Mutations in an antibody Fv modelled against a GIY-YIG domain-containing protein

The target, a GIY-YIG domain-containing protein from Candidatus Omnitrophota (possibly one domain of it), with residues written unprefixed: MRRKTLVVRKESKREGRFWAYIVECIDGTYYTGFTNDLEKRIKRHNDGLASKYTRSRLPVKFVWTKEYRQLGLALKAEIMIKGLTRLQKESLVKGKQL

The starting Fv, with heavy (H:) and light (L:) chains each numbered sequentially: VH: EVKLHQSGAELVNPGASVKISCKAPGYGLGNSPTEWVKQRPGHGLEWIGEILPPIGRTNYNEKFKDKATFTADTSSNTAYMQLSSLTSDDSAVYYCAKGYYSYWGQGTTVTVSS VL: DIELTQSPSSMYASLGERVTITCKASQDISNLLNWFQQKPGKSPKTLIYHANRLDDGVPSRFSGSGSGQDYSLIISSLEFEDMGIYYCLQRRGRQLTFGGGTKLELK

Here is the predicted structure of the unmutated complex.
Amino acid sequence: MRRKTLVVRKESKREGRFWAYIVECIDGTYYTGFTNDLEKRIKRHNDGLASKYTRSRLPVKFVWTKEYRQLGLALKAEIMIKGLTRLQKESLVKGKQL
Amino acid sequence: EVKLHQSGAELVNPGASVKISCKAPGYGLGNSPTEWVKQRPGHGLEWIGEILPPIGRTNYNEKFKDKATFTADTSSNTAYMQLSSLTSDDSAVYYCAKGYYSYWGQGTTVTVSS
Amino acid sequence: DIELTQSPSSMYASLGERVTITCKASQDISNLLNWFQQKPGKSPKTLIYHANRLDDGVPSRFSGSGSGQDYSLIISSLEFEDMGIYYCLQRRGRQLTFGGGTKLELK
């Protein structure tokens, strides 16, 4: 427990290229995630290997992405975006700031 | 109001190529797909395809896959469309759009001389 | 490819009139449909996205309805500034397609 908490804190400061994203499913619904490789992630989604939600709603496509230089920032962004209403997500996709 | 800025009008010979640019204002839109649309004089709108700037993934209308090539420069928030082997049928206004088509460029007129 | 058939191709209407423009898809498009207005010499402007969502700054006299294969754009009371050409676009398929357009002219 404490060791996993400490590891999570170290990993959240890990530098690199990370993305939070929204995909639009074939039924018009949104799915929010994060990744360190957008191309591999969208392929896994469309191969039906990424999540139960998107697996039944293929194909999916990115409608919003944002790059972060730290893992923790991308994870915080994913959590924040998952908490948004549909209208707020639509505003984000249309290039507006929240 | 957010506006996309496209490069200026082109007058070109048959068989030539042109490269049209589409620059988004800095924030928020640079990460969204860029859509490209054709409109011949007196005709409706025709979807050419799209590019996602961070990874450069492209999706072309099958009609245009041998005509149009999309690229993007994420550092300048600029997308490009190159049209090759131009003919009179390629004379049109070309638009870019972003943000679920909420934002459009002003259009770029391409005229292929005879 | 998913085909969109707009009706009518052109029409005349009077100020204050209720105007309805239709867009029929060749298959279910799950409300993944946008409506646009284009005035002469101008870029298209989004009116409606996701079949029934008004885009920012669009007057409330515009509305969208429909589902499945059948969609409508409604102008509840026509204004002079509403003259132009209206297009629908489907985004369900990998191959996006526009409708043929509807030219709206003042009577």

All structures and outcomes here are computed predictions, and none has been confirmed by experiment.

1. If the binder undergoes H:G99P+L:R91K, its complex with the target is predicted to form far less readily. In the starting design, H:G99 in CDR-H3 grazes V93 and K94, while L:R91 in CDR-L3 forms a salt bridge with E24 close to the like charge of K61. The mutant cannot be placed reliably on the target. Proline restricts the backbone, and lysine lacks arginine's forked hydrogen-bonding group, so either could be responsible. The starting design remains the running best.

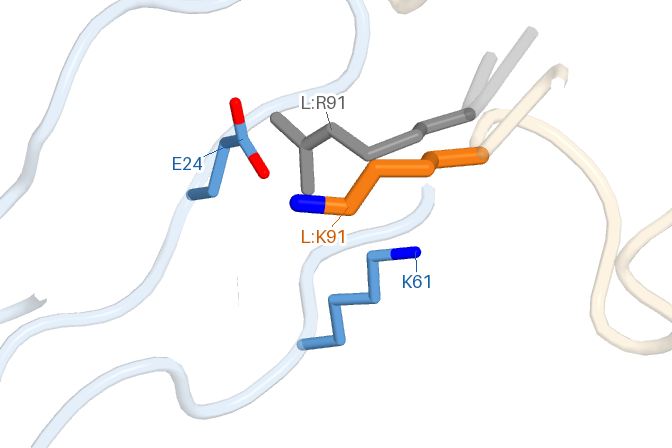
L:R91K beside E24 and K61, with the old side chain in gray, the new one in orange and target residues in blue. Each close-up shows one of several predicted models, with close polar atoms joined by dashes; the description keeps to bonds found in a majority of the models.

2. If H:S32Q goes ahead, the running best is expected to be outperformed as a binder of the target. The short serine in CDR-H1 only brushes V63, whereas glutamine lies against W64 on the same target strand. Its extra length probably lets it reach a surface that serine leaves uncovered. The mutation is carried forward.

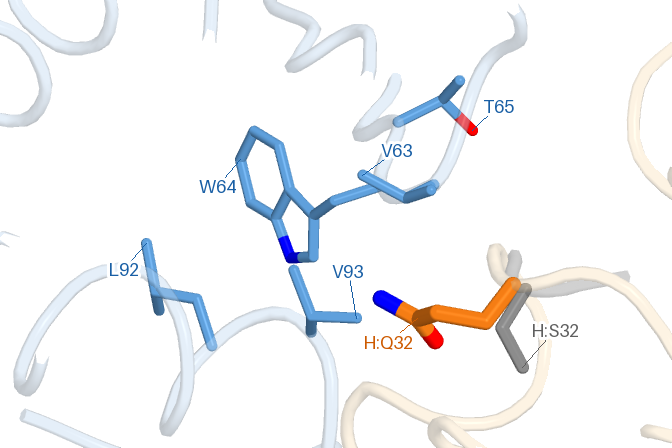
H:S32Q with target residues V63, W64, T65, L92 and V93.

3. Once the H:G99K+H:Y100W variant is adopted, the binder is predicted to bind far more loosely. H:Y100 in CDR-H3 hydrogen-bonds to E24 and Y30 and rests against both of them and V93. Tryptophan is bulkier and lacks the hydroxyl, while lysine adds length and charge where glycine scarcely meets the target. No dependable pose emerges, so crowding and lost hydrogen bonds are only possible explanations. Neither mutation is kept.

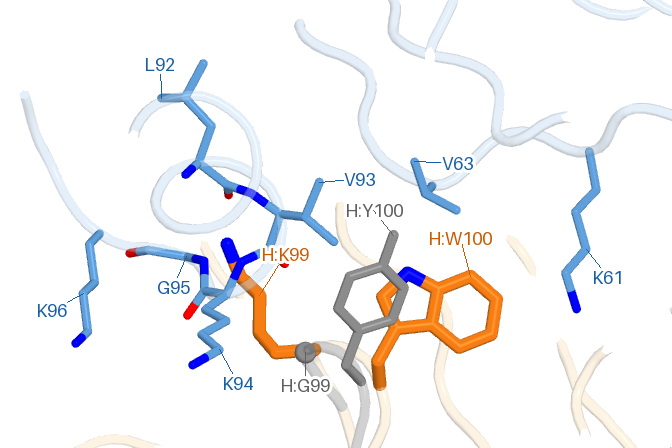
H:G99K+H:Y100W laid onto the earlier design's pose, near target residues including K61, V63, V93 and K94.

4. For H:N31Q+H:T34V, the predicted result is a gain in binding over the running best. H:N31 in CDR-H1 packs against T65 and hydrogen-bonds to it through both backbone and side chain; glutamine retains just a bond between the backbones. Position H:34 has no lasting target contact as threonine or valine. Elsewhere, backbone hydrogen bonds appear from H:G30 to T65 and from L:R91 to K61, while H:L29 leaves G95 and H:Y100 stops packing against Y30. The binder may be settling better along the target strand, though the credit cannot be divided. Both mutations are carried forward.

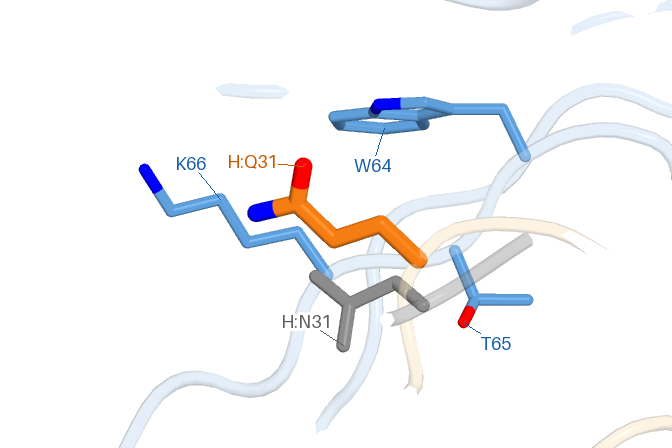
H:N31Q with target residues W64, T65 and K66.

5. Predicted binding after H:Q32N is weaker. In the running best, H:Q32 now hydrogen-bonds to the backbone of L92, near the end of a target helix. Asparagine offers the same amide on a shorter arm and bonds to the backbone of V93 instead. Reach and the choice of partner thus seem to matter more than simply having a hydrogen bond. Glutamine stays.

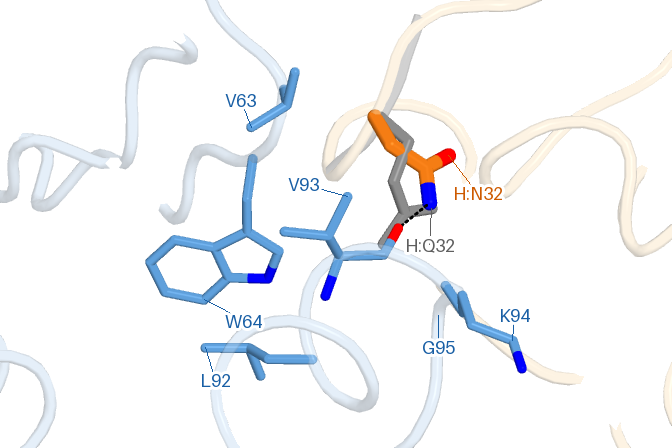
H:Q32N among target residues including W64, L92 and V93.

6. Next to the running best, the H:S102N variant is predicted to bind about equally well. Serine at this CDR-H3 position has only a glancing contact with K94; asparagine packs against it and hydrogen-bonds to its backbone. The added contacts bring no clear benefit, perhaps because burying an amide costs about as much as the bond returns. Serine is retained.

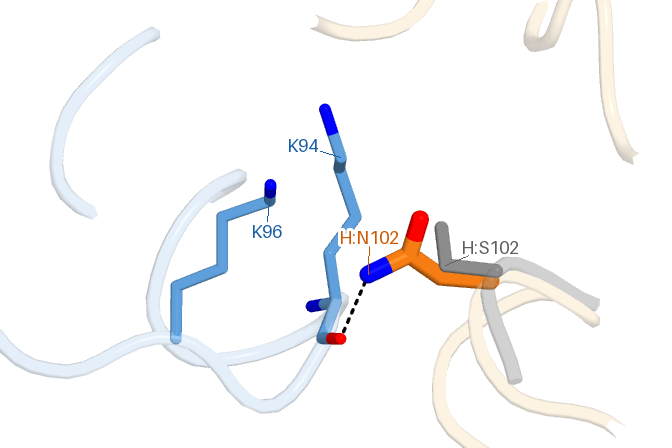
H:S102N with target residues K94 and K96.

7. With H:G30S+L:R94T, the modelled complex forms more readily. Serine in CDR-H1 preserves the backbone hydrogen bond that glycine makes to T65. In CDR-L3, an arginine with no steady partner becomes a threonine that lightly touches P59. The backbone of L:G93 gains a hydrogen bond to K61, and H:Y100 loses its packing against E24. Serine may steady its loop, or removing a positive charge may ease the approach to K61; the pair does not distinguish these ideas. Both mutations join the running best.

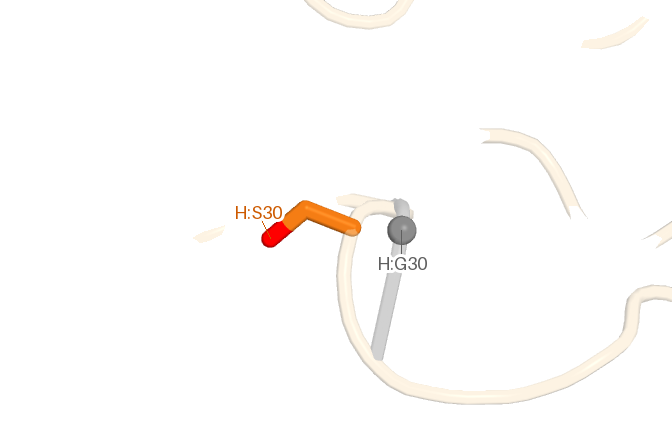
H:G30S, with no target residue close enough to be drawn.

8. If H:G28S+H:Q32N goes ahead, the running best is expected to remain the better binder. Position H:28 in CDR-H1 makes no persistent target contact with either residue. Asparagine at H:32 again trades the backbone of L92 for that of V93. Since that mutation is unfavorable alone in mutant 5, it probably accounts for the loss, leaving the effect of H:G28S unknown. Both are set aside.

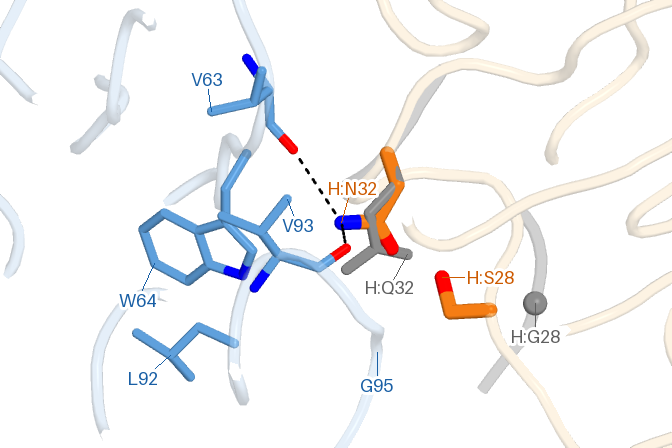
H:G28S+H:Q32N, with target residues including W64, L92 and V93.

9. Once H:Q31E+H:G99K is adopted, the binder is predicted to hold the target more loosely. Glutamate keeps the backbone bond to T65 and adds a salt bridge with K66. Lysine at H:99 packs against V63 but brings its charge near K61, while L:R91 no longer sits close to that charge. H:Y100, H:S102 and H:Y103 gain packing against E24, K94 and K96, respectively. Repulsion from K61 or a strained CDR-H3 could outweigh these additions, although the glutamate is not tested separately. The running best is unchanged.

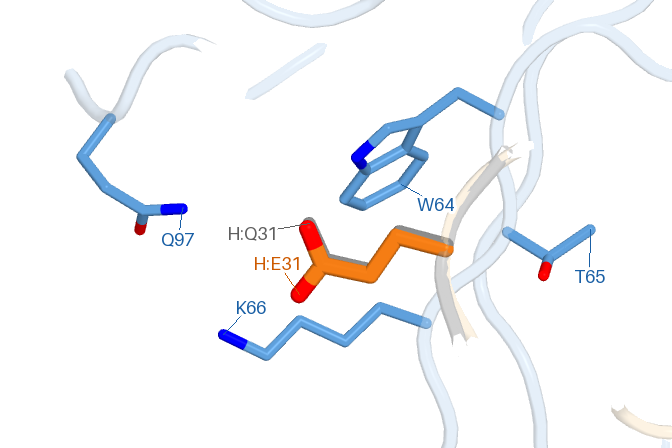
H:Q31E with target residues W64, T65, K66 and Q97.

10. For H:S30R+H:I55Y, the computed result is a large loss of binding relative to the running best. Arginine at H:30 gives up the backbone hydrogen bond to T65 and hardly contacts that residue. Tyrosine at H:55 in CDR-H2 lies against L38 and E39 on a target helix, as isoleucine does. The missing bond is the more visible cause, but a poor fit of the larger ring cannot be excluded. Neither mutation is taken up.

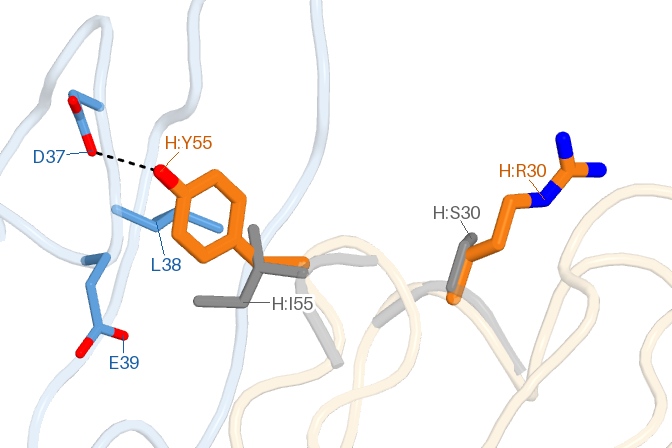
H:S30R+H:I55Y, with target residues D37, L38 and E39.

11. Predicted binding after H:Q32R is about the same. Arginine keeps the hydrogen bond to the backbone of L92, adds others to the backbones of V93 and K96, and packs against W64 and G95. H:Y27 also comes to rest on Q97. However, H:L52 loses its packing against T65, and L:D56 loses its salt bridge with K96. The gains and losses plausibly cancel, and glutamine is kept.

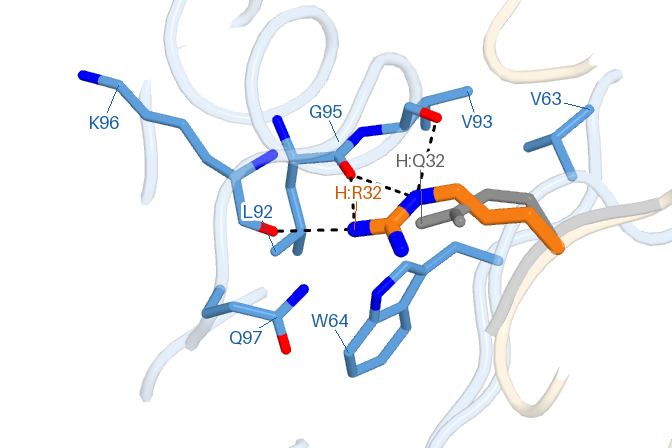
H:Q32R among target residues including W64, L92, V93, G95 and K96.

12. Next to the running best, the H:Q31N variant is expected to bind about as well. Restoring asparagine preserves the backbone-to-backbone bond with T65 and recovers a side-chain bond to the same backbone. The main chain seems to do the useful work here. This also hints that H:T34V contributes to the gain in mutant 4, although the surrounding sequence has since changed. H:Q31 remains.

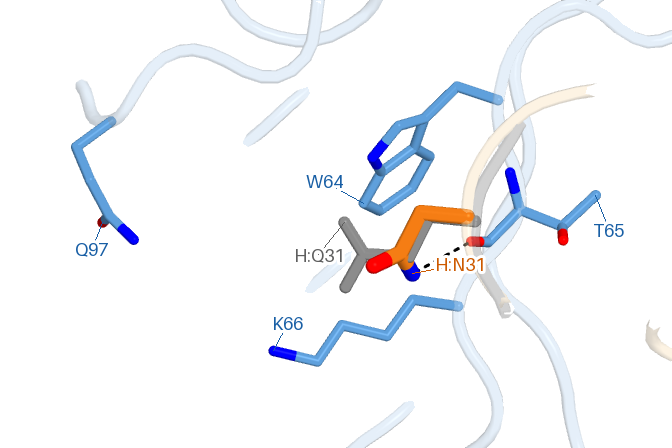
H:Q31N with target residues W64, T65, K66 and Q97.

13. If the binder undergoes H:G99Y, the complex is predicted to form less readily. Glycine's faint contact with V93 and K94 disappears, and the tyrosine finds no stable partner on the target. L:Y49 and L:H50 both lose their packing against E90. A bulky residue here may reshape CDR-H3 and displace the neighboring light chain. A need for a small, flexible residue would also fit the mutants carrying proline or lysine at this position. Glycine stays.

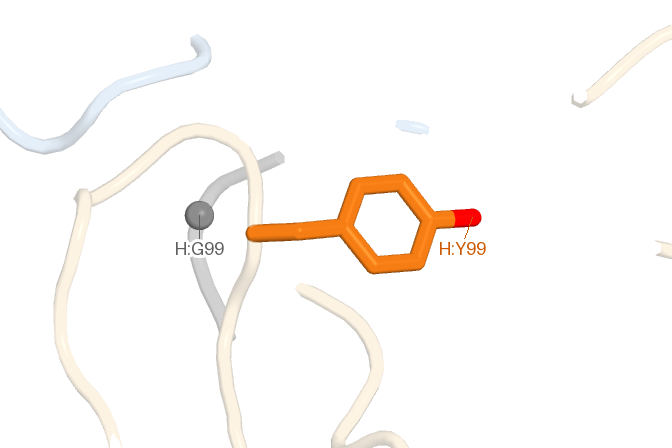
H:G99Y, with the old binder laid onto the new pose and no target residue close enough to be drawn.

14. Should H:P33S+H:R57K go ahead, the running best is expected to be the better binder. H:P33 in CDR-H1 sits against V63, whereas serine only skims F62. H:R57 in CDR-H2 forms a salt bridge with E39 and packs against I42; lysine keeps the packing alone. H:L52 also loses its packing against T65, and L:R91 its backbone bond to K61. Each mutation removes a plausible support, one nonpolar and one ionic, so neither can be singled out. Both are dropped.

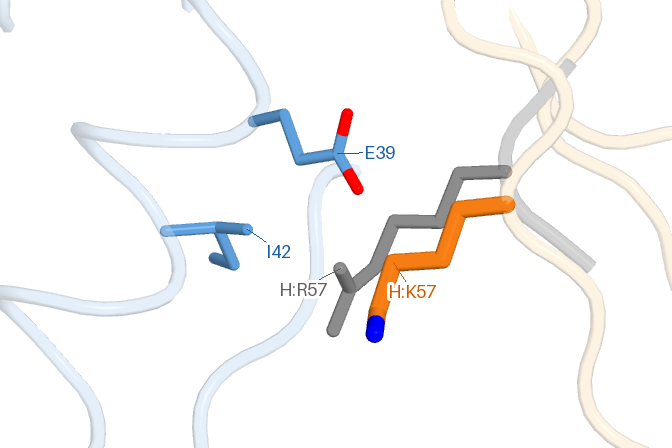
H:R57K with target residues E39 and I42.

15. Once the L:S30H variant is adopted, the binder is predicted to bind much as before. Serine and histidine at this CDR-L1 position both lie against D27 in a target loop, and H:Y100 regains packing against E24. The larger side chain finds no new partner, which suggests a tolerant site. Serine is retained.

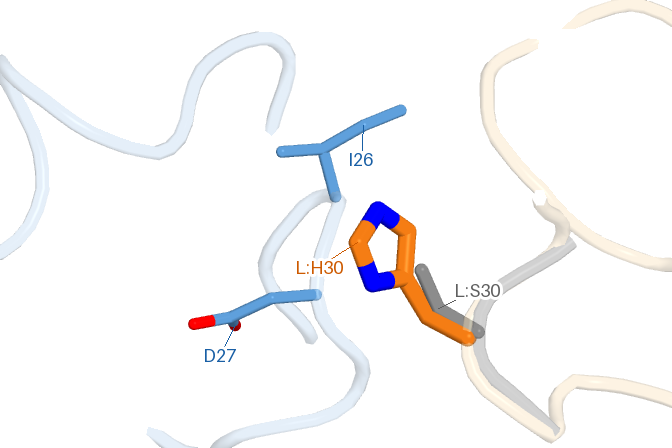
L:S30H with target residues I26 and D27.

The best design overall is mutant 7, which carries H:G30S+H:N31Q+H:S32Q+H:T34V+L:R94T. It has a confidently modelled interface and is predicted to bind far better than the starting design.

Its sequence: VH: EVKLHQSGAELVNPGASVKISCKAPGYGLSQQPVEWVKQRPGHGLEWIGEILPPIGRTNYNEKFKDKATFTADTSSNTAYMQLSSLTSDDSAVYYCAKGYYSYWGQGTTVTVSS VL: DIELTQSPSSMYASLGERVTITCKASQDISNLLNWFQQKPGKSPKTLIYHANRLDDGVPSRFSGSGSGQDYSLIISSLEFEDMGIYYCLQRRGTQLTFGGGTKLELK

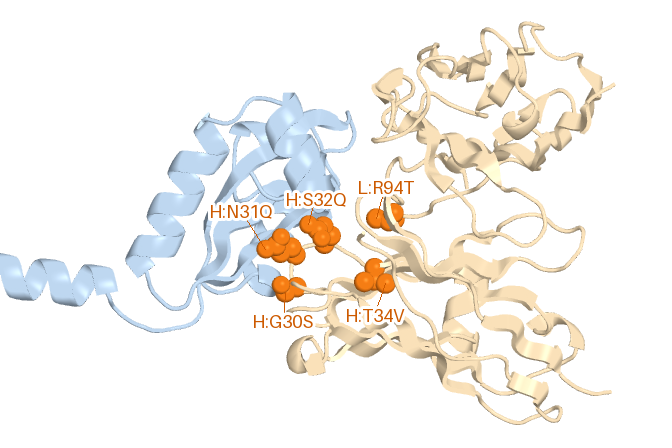
The whole final complex, with the target in pale blue, the binder in pale orange and the side chains that differ from the start as orange spheres.

Along the target strand from K61 to T65, the predictions favor backbone hydrogen bonds: H:30 and H:31 to T65, and L:R91 and L:G93 to K61. The designs that fare best have a small residue at H:30, either amide at H:31, and nonpolar H:P33 and H:L52 against V63, F62 and T65. At H:32, the preference is for a polar side chain long enough to reach the backbone of L92. Glutamine and arginine serve about equally, ahead of asparagine.

In CDR-H3, the predictions favor glycine at H:99, next to a tyrosine at H:100 whose hydroxyl meets E24 and Y30. Charges are best left paired, with H:R57 at E39 and L:R91 at E24, and with H:I55 covering L38 nearby. The evidence for H:S30, H:P33, H:I55, H:R57, H:Y100 and L:R91 comes only from double mutants. The salt bridges from L:R53 to E90, L:D55 to K94 and L:D56 to K96 also support the modelled interface, as do the hydrogen bonds from L:Y49 to E90, L:H50 to R86 and H:Y103 to K94, but none of these residues is mutated.

The predictions weigh against bulk at H:99, shortening H:32 to asparagine, and changes that give up the backbone bonds to T65 or K61. They give little reason to add contacts for their own sake, since larger side chains at H:102 and L:30, and arginine at H:32, leave expected binding about where it is.